# Shaping a minibinder against sigma-70

The target is the RNA polymerase subunit sigma-70 from Alicyclobacillaceae, a protein that helps bacterial RNA polymerase recognize promoters. The site is a helical surface where exposed phenylalanines lie beside charged and polar side chains. A 78-residue minibinder meets it with two helices.

Target sequence: MSEPSKQEAIEGLFALYADEIYRYARYTLQDHAEAKDVVQEVFFRAFQRWDSFRHDSSYKTWLLTIARNYMYDLLRKKKTRLRVLTQWFTRQEDIHPLAGVEERMVLEESLALLKESYRQVIILRHVQELSVAETAEVLGWTEGKVRTTLHRALHKLRELTEGDDES

Starting binder: PTKEEDNQSKAEFFRISVAKGKAFARERKAKGDDSPEAKKTASDYAQFISSFLKLPDEQGALSDEDKAAGNEALAMLQ

Backbone model:
């Protein structure tokens, strides 16, 4: 039985994980088109890095790590670009962009209220169901930081979604 | 998802791949970048795009316009 080609291996990973990468990107970026861009970039980078993957993590963890690193670059550039564009558009209100109808996930709205580190740890631990160790690998954190940050994030999410039940 | 939604997703994935490959090829030409790194990246894009054009199941999701854009990208990446 021959081993699959690099192309066949990446196609297999795409079939298994593209939807999960998309969900991770969608919860992170809250933009449908950007999430699709992330999916393409992840599998292109996986293709480029296939021969150097050392199999010391699962394929899913490896792909999520690529996704997280790419999305952090996107968020950094988007933050700078958004500040410039917001100033520019505020002064020149000539044309409303035609927004497509985007379907928001119910959980997505709740996560949008959290700071980025809280959002990330909840997505990876509970949406992606990664272990503490796998989550630490993806985020570049210690396991202790994962546990502490998750505890705080879930507490904050409960406050934002359940409201005050003093009655 | 439906079969049609799956095909639309594959076609969109391909179009993004083609767009990025073309953008890379244009930038490389503008900079005159003949480094080994640039050559490898061009080869990686070309292989990645070619796999969609060669596989019948993936090719079935692509329009004639998509295939033509893919072949144009391959020519630019050479």
């Amino acid at each position: 039985m021959s081993e699959p080609s690099k192309q066949e291996a990446i196609e297999g990973l795409f079939a298994l994980y593209a939807d999960e990468i998309y969900r991770y990107a969608r919860y992170t970026l809250q933009d449908h088109a950007e999430a699709k861009d992330v999916v393409q970039e992840v599998f292109f980078r996986a293709f480029q890095r296939w021969d150097s993957f050392r199999h010391d993590s699962s394929y899913k963890t490896w792909l999520l790590t690529i996704a997280r690193n790419y999305m952090y670059d996107l968020l950094r550039k988007k933050k700078t670009r958004l500040r410039v564009l917001t100033q520019w558009f505020t002064r020149q209100e000539d044309i409303h962009p035609l927004a497509g109808v985007e379907e928001r996930m119910v959980l997505e709205e709740s996560l949008a209220l959290l700071k980025e580190s809280y959002r990330q740890v909840i997505i990876l631990r509970h949406v992606q169901e990664l272990s503490v160790a796998e989550t630490a690998e993806v985020l570049g954190w210690t396991e202790g930081k994962v546990r502490t940050t998750l505890h705080r994030a879930l507490h904050k999410l409960r406050e934002l979604t359940e409201g005050d039940d003093e009655s | 998802p439906t079969k049609e939604e799956d095909n639309q997703s594959k076609a969109e994935f391909f179009r993004i791949s083609v767009a990025k490959g073309k953008a890379f090829a244009r930038e490389r030409k503008a900079k005159g970048d003949d480094s080994p790194e640039a050559k490898k990246t061009a080869s990686d894009y070309a292989q990645f795009i070619s796999s969609f054009l060669k596989l019948p199941d993936e090719q079935g999701a692509l329009s004639d316009e998509d295939k033509a854009a893919g072949n144009e990208a391959l020519a630019m990446l050479q």

Every structure and outcome here is computed, and none comes from a binding measurement. Each trial makes mutations in the parent, the best design so far, and is ranked against it.

## The two contact helices

Trial 1 changes Phe13 to Ile and Ile16 to Tyr on the binder's helix 1. Phe13 lies against the target's Phe14, Val39, Gln40 and Phe43, and Ile16 against Lys36 and Gln40. The variant ranks far lower and has no reliable predicted placement. Tyrosine may be too bulky at position 16, but either mutation could be responsible.

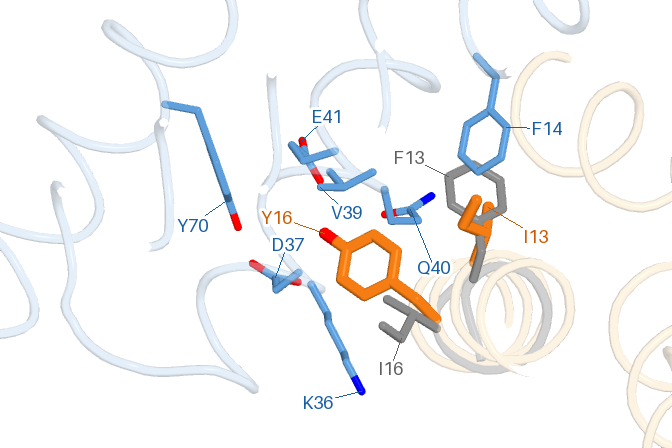
Phe13 to Ile and Ile16 to Tyr overlaid on the parent's pose, with old side chains gray, new ones orange and target residues, including Phe14, Lys36 and Gln40, blue. Each close-up shows one of several predicted models, with close polar atoms joined by dashes; the text goes by what most predictions agree on, which may be fewer bonds.

On helix 2, trial 2 changes Tyr45 to Trp and Phe48 to Tyr. Both original rings touch the target's Phe44, and Phe48 also meets Phe43 and Phe47. This design ranks lower. It sits differently, with both new rings against target Val106 and Leu107, so the extra bulk or the added hydroxyl may suit the phenylalanine patch poorly.

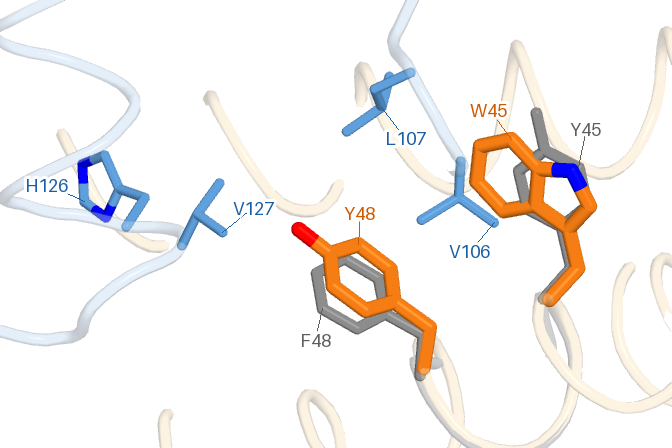
Tyr45 to Trp and Phe48 to Tyr near target Val106 and Leu107, with the parent overlaid on the new pose.

Trial 3 pairs Ile16 to Leu, beside the target's Lys36 and Gln40, with Tyr45 to Gln, over its Phe44. The pair ranks far lower, and the binder's position becomes uncertain. Altered branching on one helix and a lost ring on the other could each loosen the fit.

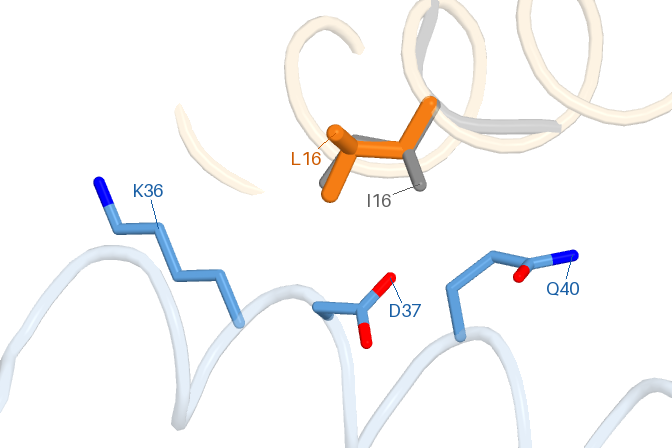
Ile16 to Leu overlaid on the parent's pose, beside target Lys36, Asp37 and Gln40.

In trial 4, Ile16 to Val shortens that same neighbor of target Lys36 and Gln40, while Leu55 to Gln replaces a helix 2 residue that grazes target Glu11. Again the result ranks far lower, without a dependable pose. Position 16 may need isoleucine's particular shape, although it is never mutated alone.

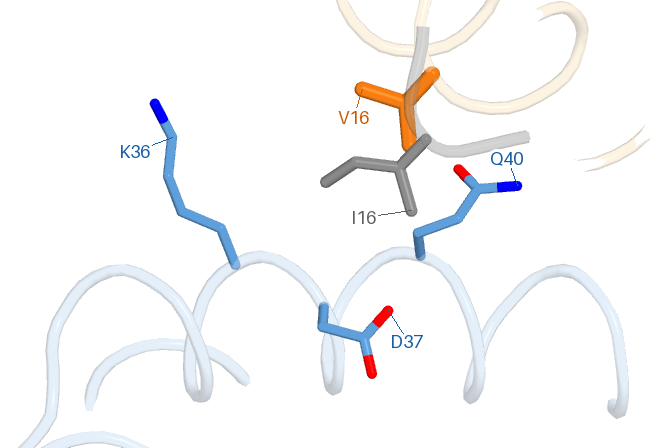
Ile16 to Val with target Lys36, Asp37 and Gln40.

Trial 5 changes Phe13 to Thr and Tyr45 to Met. That removes one ring from among the target's Phe14, Val39, Gln40 and Phe43, and another from its Phe44. The design ranks far higher and becomes the parent, carrying both mutations forward.

In a shifted pose, Thr13 touches target Phe14 and Gln40, Met45 keeps the contact with Phe44, and the binder's Lys10 now reaches Phe14. A smaller residue at position 13 may let the helix settle more comfortably, even though that residue touches less of the target.

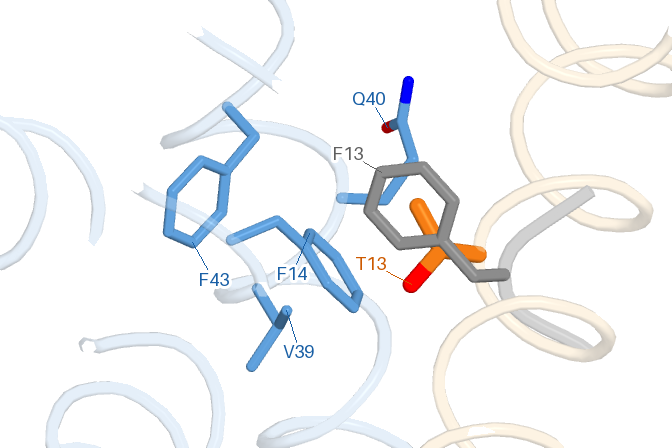
Phe13 to Thr among target Phe14, Val39, Gln40 and Phe43.

## The acidic pair and the aromatic patch

Trial 6 makes Lys20 to Val and Asp44 to Gly. On helix 1, Lys20 forms salt bridges with the target's Asp37 and Glu41 and a hydrogen bond to Gln40. On helix 2, Asp44 rests on target Phe44 and hydrogen-bonds to Gln48. The variant ranks far lower and cannot be placed with confidence. Valine cannot pair with acids, and glycine tends to destabilize helices, so both mutations plausibly hurt.

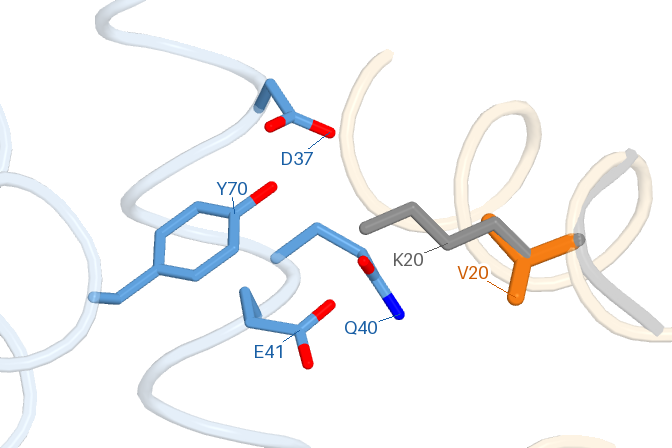
Lys20 to Val overlaid on the parent's pose, near target Asp37, Gln40 and Glu41.

Trial 7 combines Thr13 to Phe, restoring the starting residue, with Lys22 to Met. Thr13 touches target Phe14 and Gln40, whereas Lys22, also on helix 1, has no consistent target partner. The combination ranks far lower. The returning ring meets target Phe14, Gln40 and Phe43, but the pose moves and the binder's Lys10 loses Phe14. This supports a preference for threonine over phenylalanine here, though an indirect effect of Met22 remains possible.

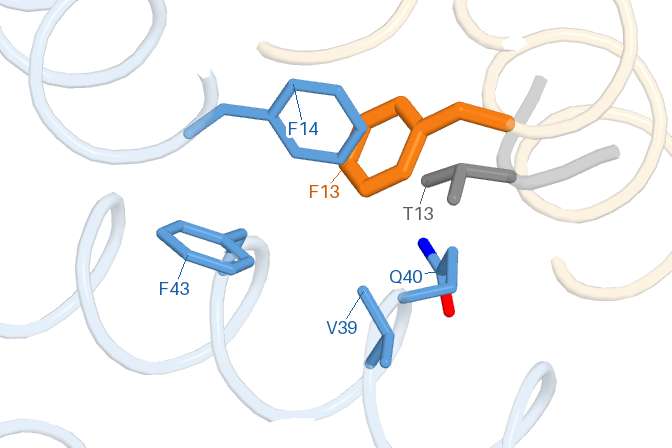
Thr13 to Phe beside target Phe14, Val39, Gln40 and Phe43.

Asp44 to Pro and Phe48 to Leu make up trial 8. Asp44 contacts the target's Phe44 and Gln48, and Phe48 nestles among its Phe43, Phe44 and Phe47. This design ranks far lower, with no convincing docked arrangement. Proline lacks the backbone hydrogen that helices use for bonding, and leucine offers less surface than a ring, so either could disrupt helix 2's fit.

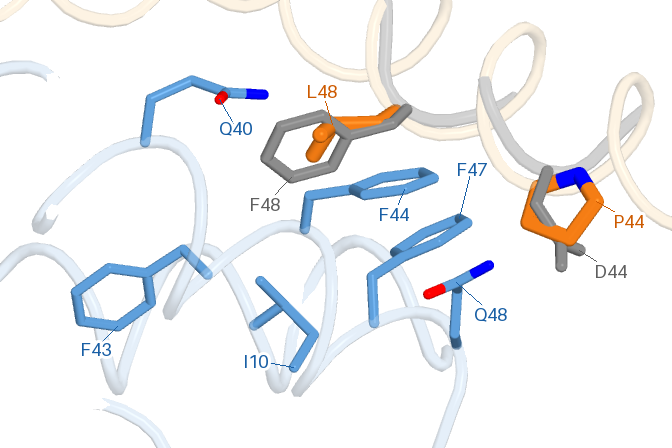
Asp44 to Pro and Phe48 to Leu overlaid on the parent's pose, with target Phe43, Phe44, Phe47 and Gln48.

## Around the target's Phe14

Trial 9 changes Ser9 to Phe on helix 1 and Pro56 to Phe on helix 2. Ser9 touches target Phe14, while Pro56 makes no lasting contact. The variant ranks higher, and both mutations pass into the new parent.

Phe9 reaches the target's Ala18, Tyr22 and Val39, and Phe56 covers Phe14. As the pose adjusts, binder Thr13 trades Phe14 and Gln40 for Val39, and binder Lys10 leaves Phe14. On helix 2, Ser51 gains a hydrogen bond to target Glu11, and Phe52 meets target Ile10. Burying more hydrophobic surface is the likely benefit, but neither new ring can be credited alone.

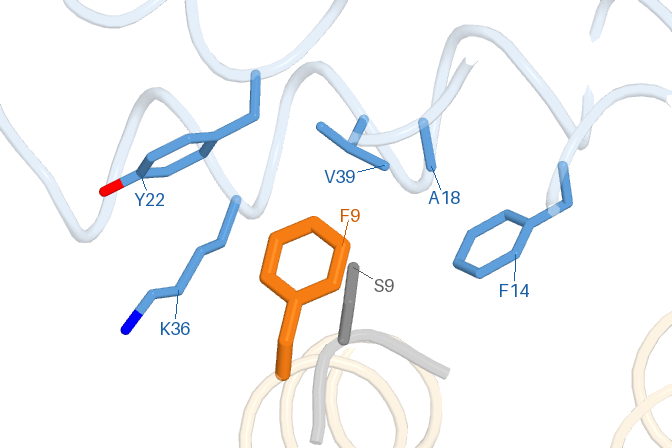
Ser9 to Phe near target Phe14, Ala18, Tyr22 and Val39.

Trial 10 brings Lys20 to Gln and Phe52 to Met. The lysine bridges target Asp37 and Glu41 and bonds to Gln40, and the phenylalanine lies against target Ile10, Glu11 and Phe14. The outcome is a far lower rank. Gln20 keeps the hydrogen bond but neither salt bridge, Met52 finds no stable contact, and the binder's Ser51 switches its hydrogen bond from Glu11 to Gln7. Lost charge pairing and lost ring packing are both plausible causes.

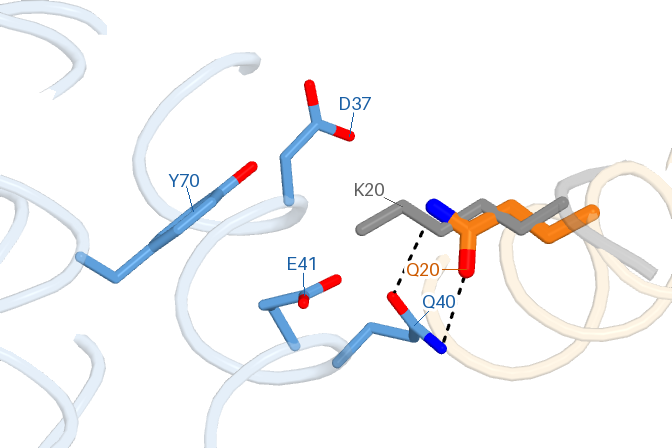
Lys20 to Gln facing target Asp37, Gln40 and Glu41.

## Polar contacts and their neighbors

In trial 11, helix 2 takes Gln47 to Lys and Leu55 to Gly. Gln47 hydrogen-bonds to target Gln7 and leans on target Phe47, and Leu55 touches target Glu11. The rank is essentially unchanged, so the parent stays. Lys47 still lies on Phe47 without the hydrogen bond, and Gly55 only brushes Glu11, suggesting that the lost contacts matter little.

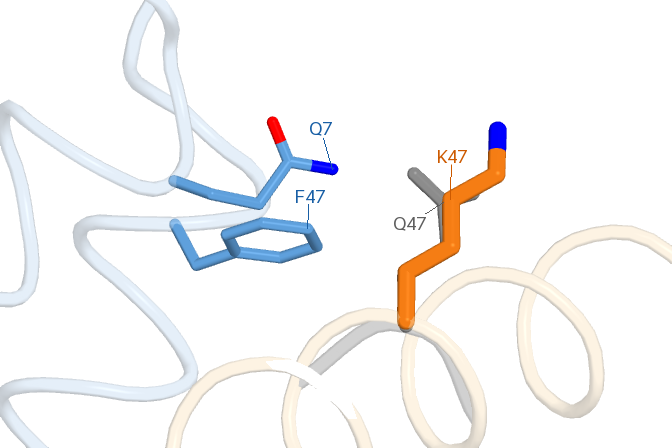
Gln47 to Lys with target Gln7 and Phe47.

Trial 12 changes Met45 to Gln and Ser51 to His. Met45 sits on the target's Phe44, and Ser51 touches its Gln7 and hydrogen-bonds to Glu11. The variant ranks about level with the parent and is not kept. Gln45 holds the Phe44 contact, while His51 keeps the Glu11 bond and adds one to the backbone of Gln7. An extra hydrogen bond may gain little when it merely replaces one to water.

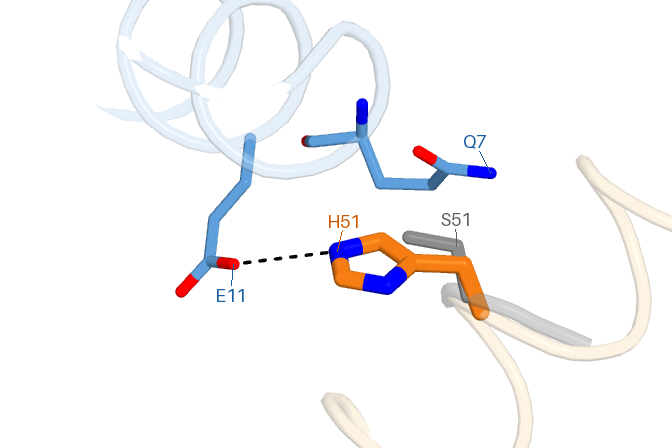
Ser51 to His beside target Gln7 and Glu11.

Trial 13 combines Glu12 to Gln, at helix 1's salt bridge with target Lys36, and Met45 to Tyr, over target Phe44. The ranking hardly moves, and the parent remains. Gln12 hydrogen-bonds to Lys36 and Tyr45 rests on Phe44, so the charge at position 12 appears dispensable. Tyrosine's uneventful return also hints that Thr13 mattered more than Met45 in trial 5.

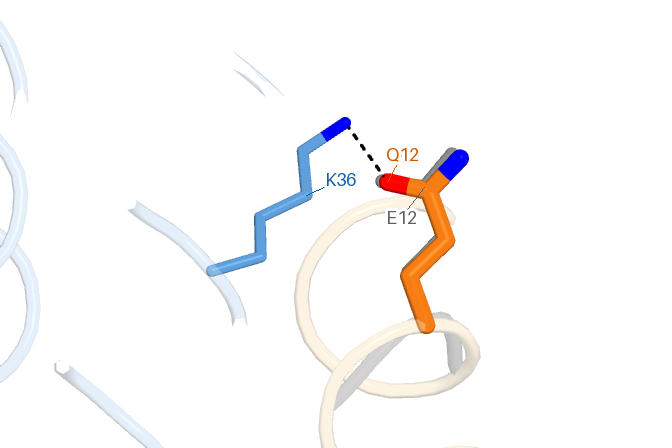
Glu12 to Gln next to target Lys36.

Trial 14 enlarges two side chains, Lys20 to Arg and Phe48 to Trp. Lys20 engages target Asp37, Gln40 and Glu41, and Phe48 meets target Phe43, Phe44 and Phe47. The design ranks far lower.

Arg20 keeps Gln40 and Glu41 and bonds to target Tyr70, but loses the Asp37 salt bridge. Trp48 retains its aromatic neighbors and adds target Ile10, while the binder's Ser51 loses its bond to Glu11. The contacts do not fully explain so large a drop, though the bigger side chains may strain a close fit.

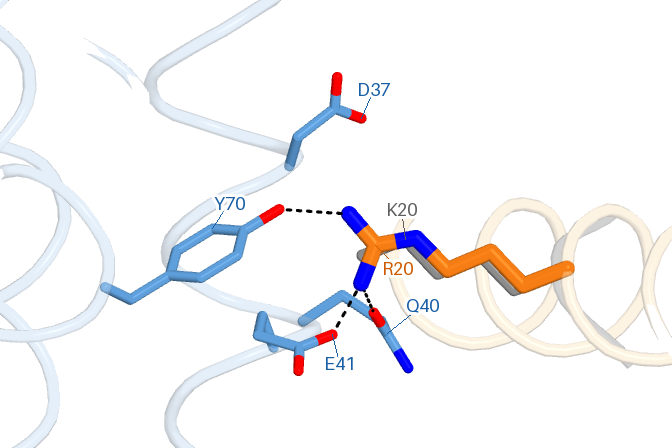
Lys20 to Arg among target Asp37, Gln40, Glu41 and Tyr70.

Trial 15 makes Ala19 to Ser, at a helix 1 position with no regular target contact, and Met45 to Phe, against target Phe44. It ranks about the same, and neither mutation is kept. Ser19 remains unengaged and Phe45 lies on Phe44, which seems to accept quite different partners at this position.

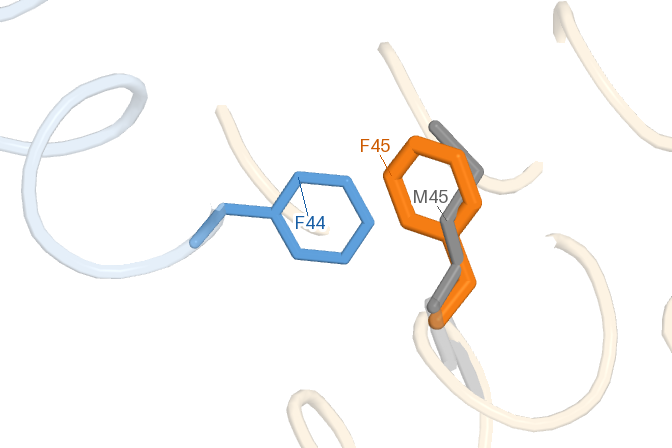
Met45 to Phe against target Phe44.

## The whole interface

The best design overall comes from trial 9. It carries Ser9 to Phe, Phe13 to Thr, Tyr45 to Met and Pro56 to Phe, ranks far higher than the start, and has a confidently predicted interface.

Final binder: PTKEEDNQFKAETFRISVAKGKAFARERKAKGDDSPEAKKTASDMAQFISSFLKLFDEQGALSDEDKAAGNEALAMLQ

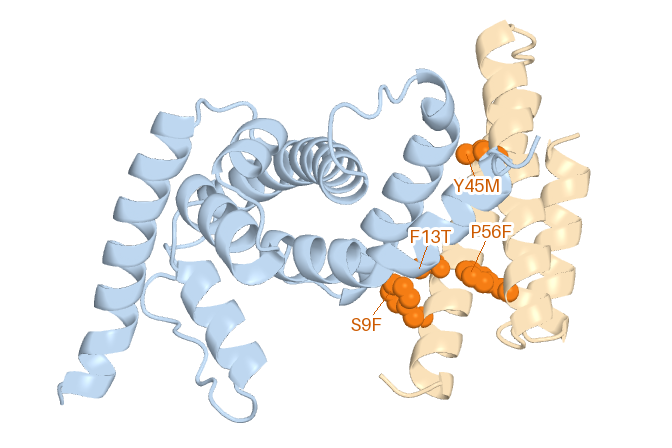
The final complex, with the target pale blue, the binder pale orange and side chains that differ from the start as orange spheres.

Because the mutations come in pairs, preferences at single positions are inferences. On helix 1, the predictions favor a lysine at 20 that reaches both target Asp37 and Glu41, an isoleucine at 16 against Lys36 and Gln40, and a small residue such as threonine at 13. On helix 2, they favor phenylalanine at 48 for the target's Phe43, Phe44 and Phe47, and at 52 for its Ile10 and Phe14. Phenylalanines at binder positions 9 and 56 together extend the packing over target Ala18, Tyr22, Val39 and Phe14.

Binder positions 12, 19, 45, 47, 51 and 55 look more forgiving once that arrangement is in place. The predictions argue against a bulky ring at 13, glycine or proline at 44, and even conservative replacements for Ile16, Lys20 or Phe48, where shape appears to matter as much as chemical class.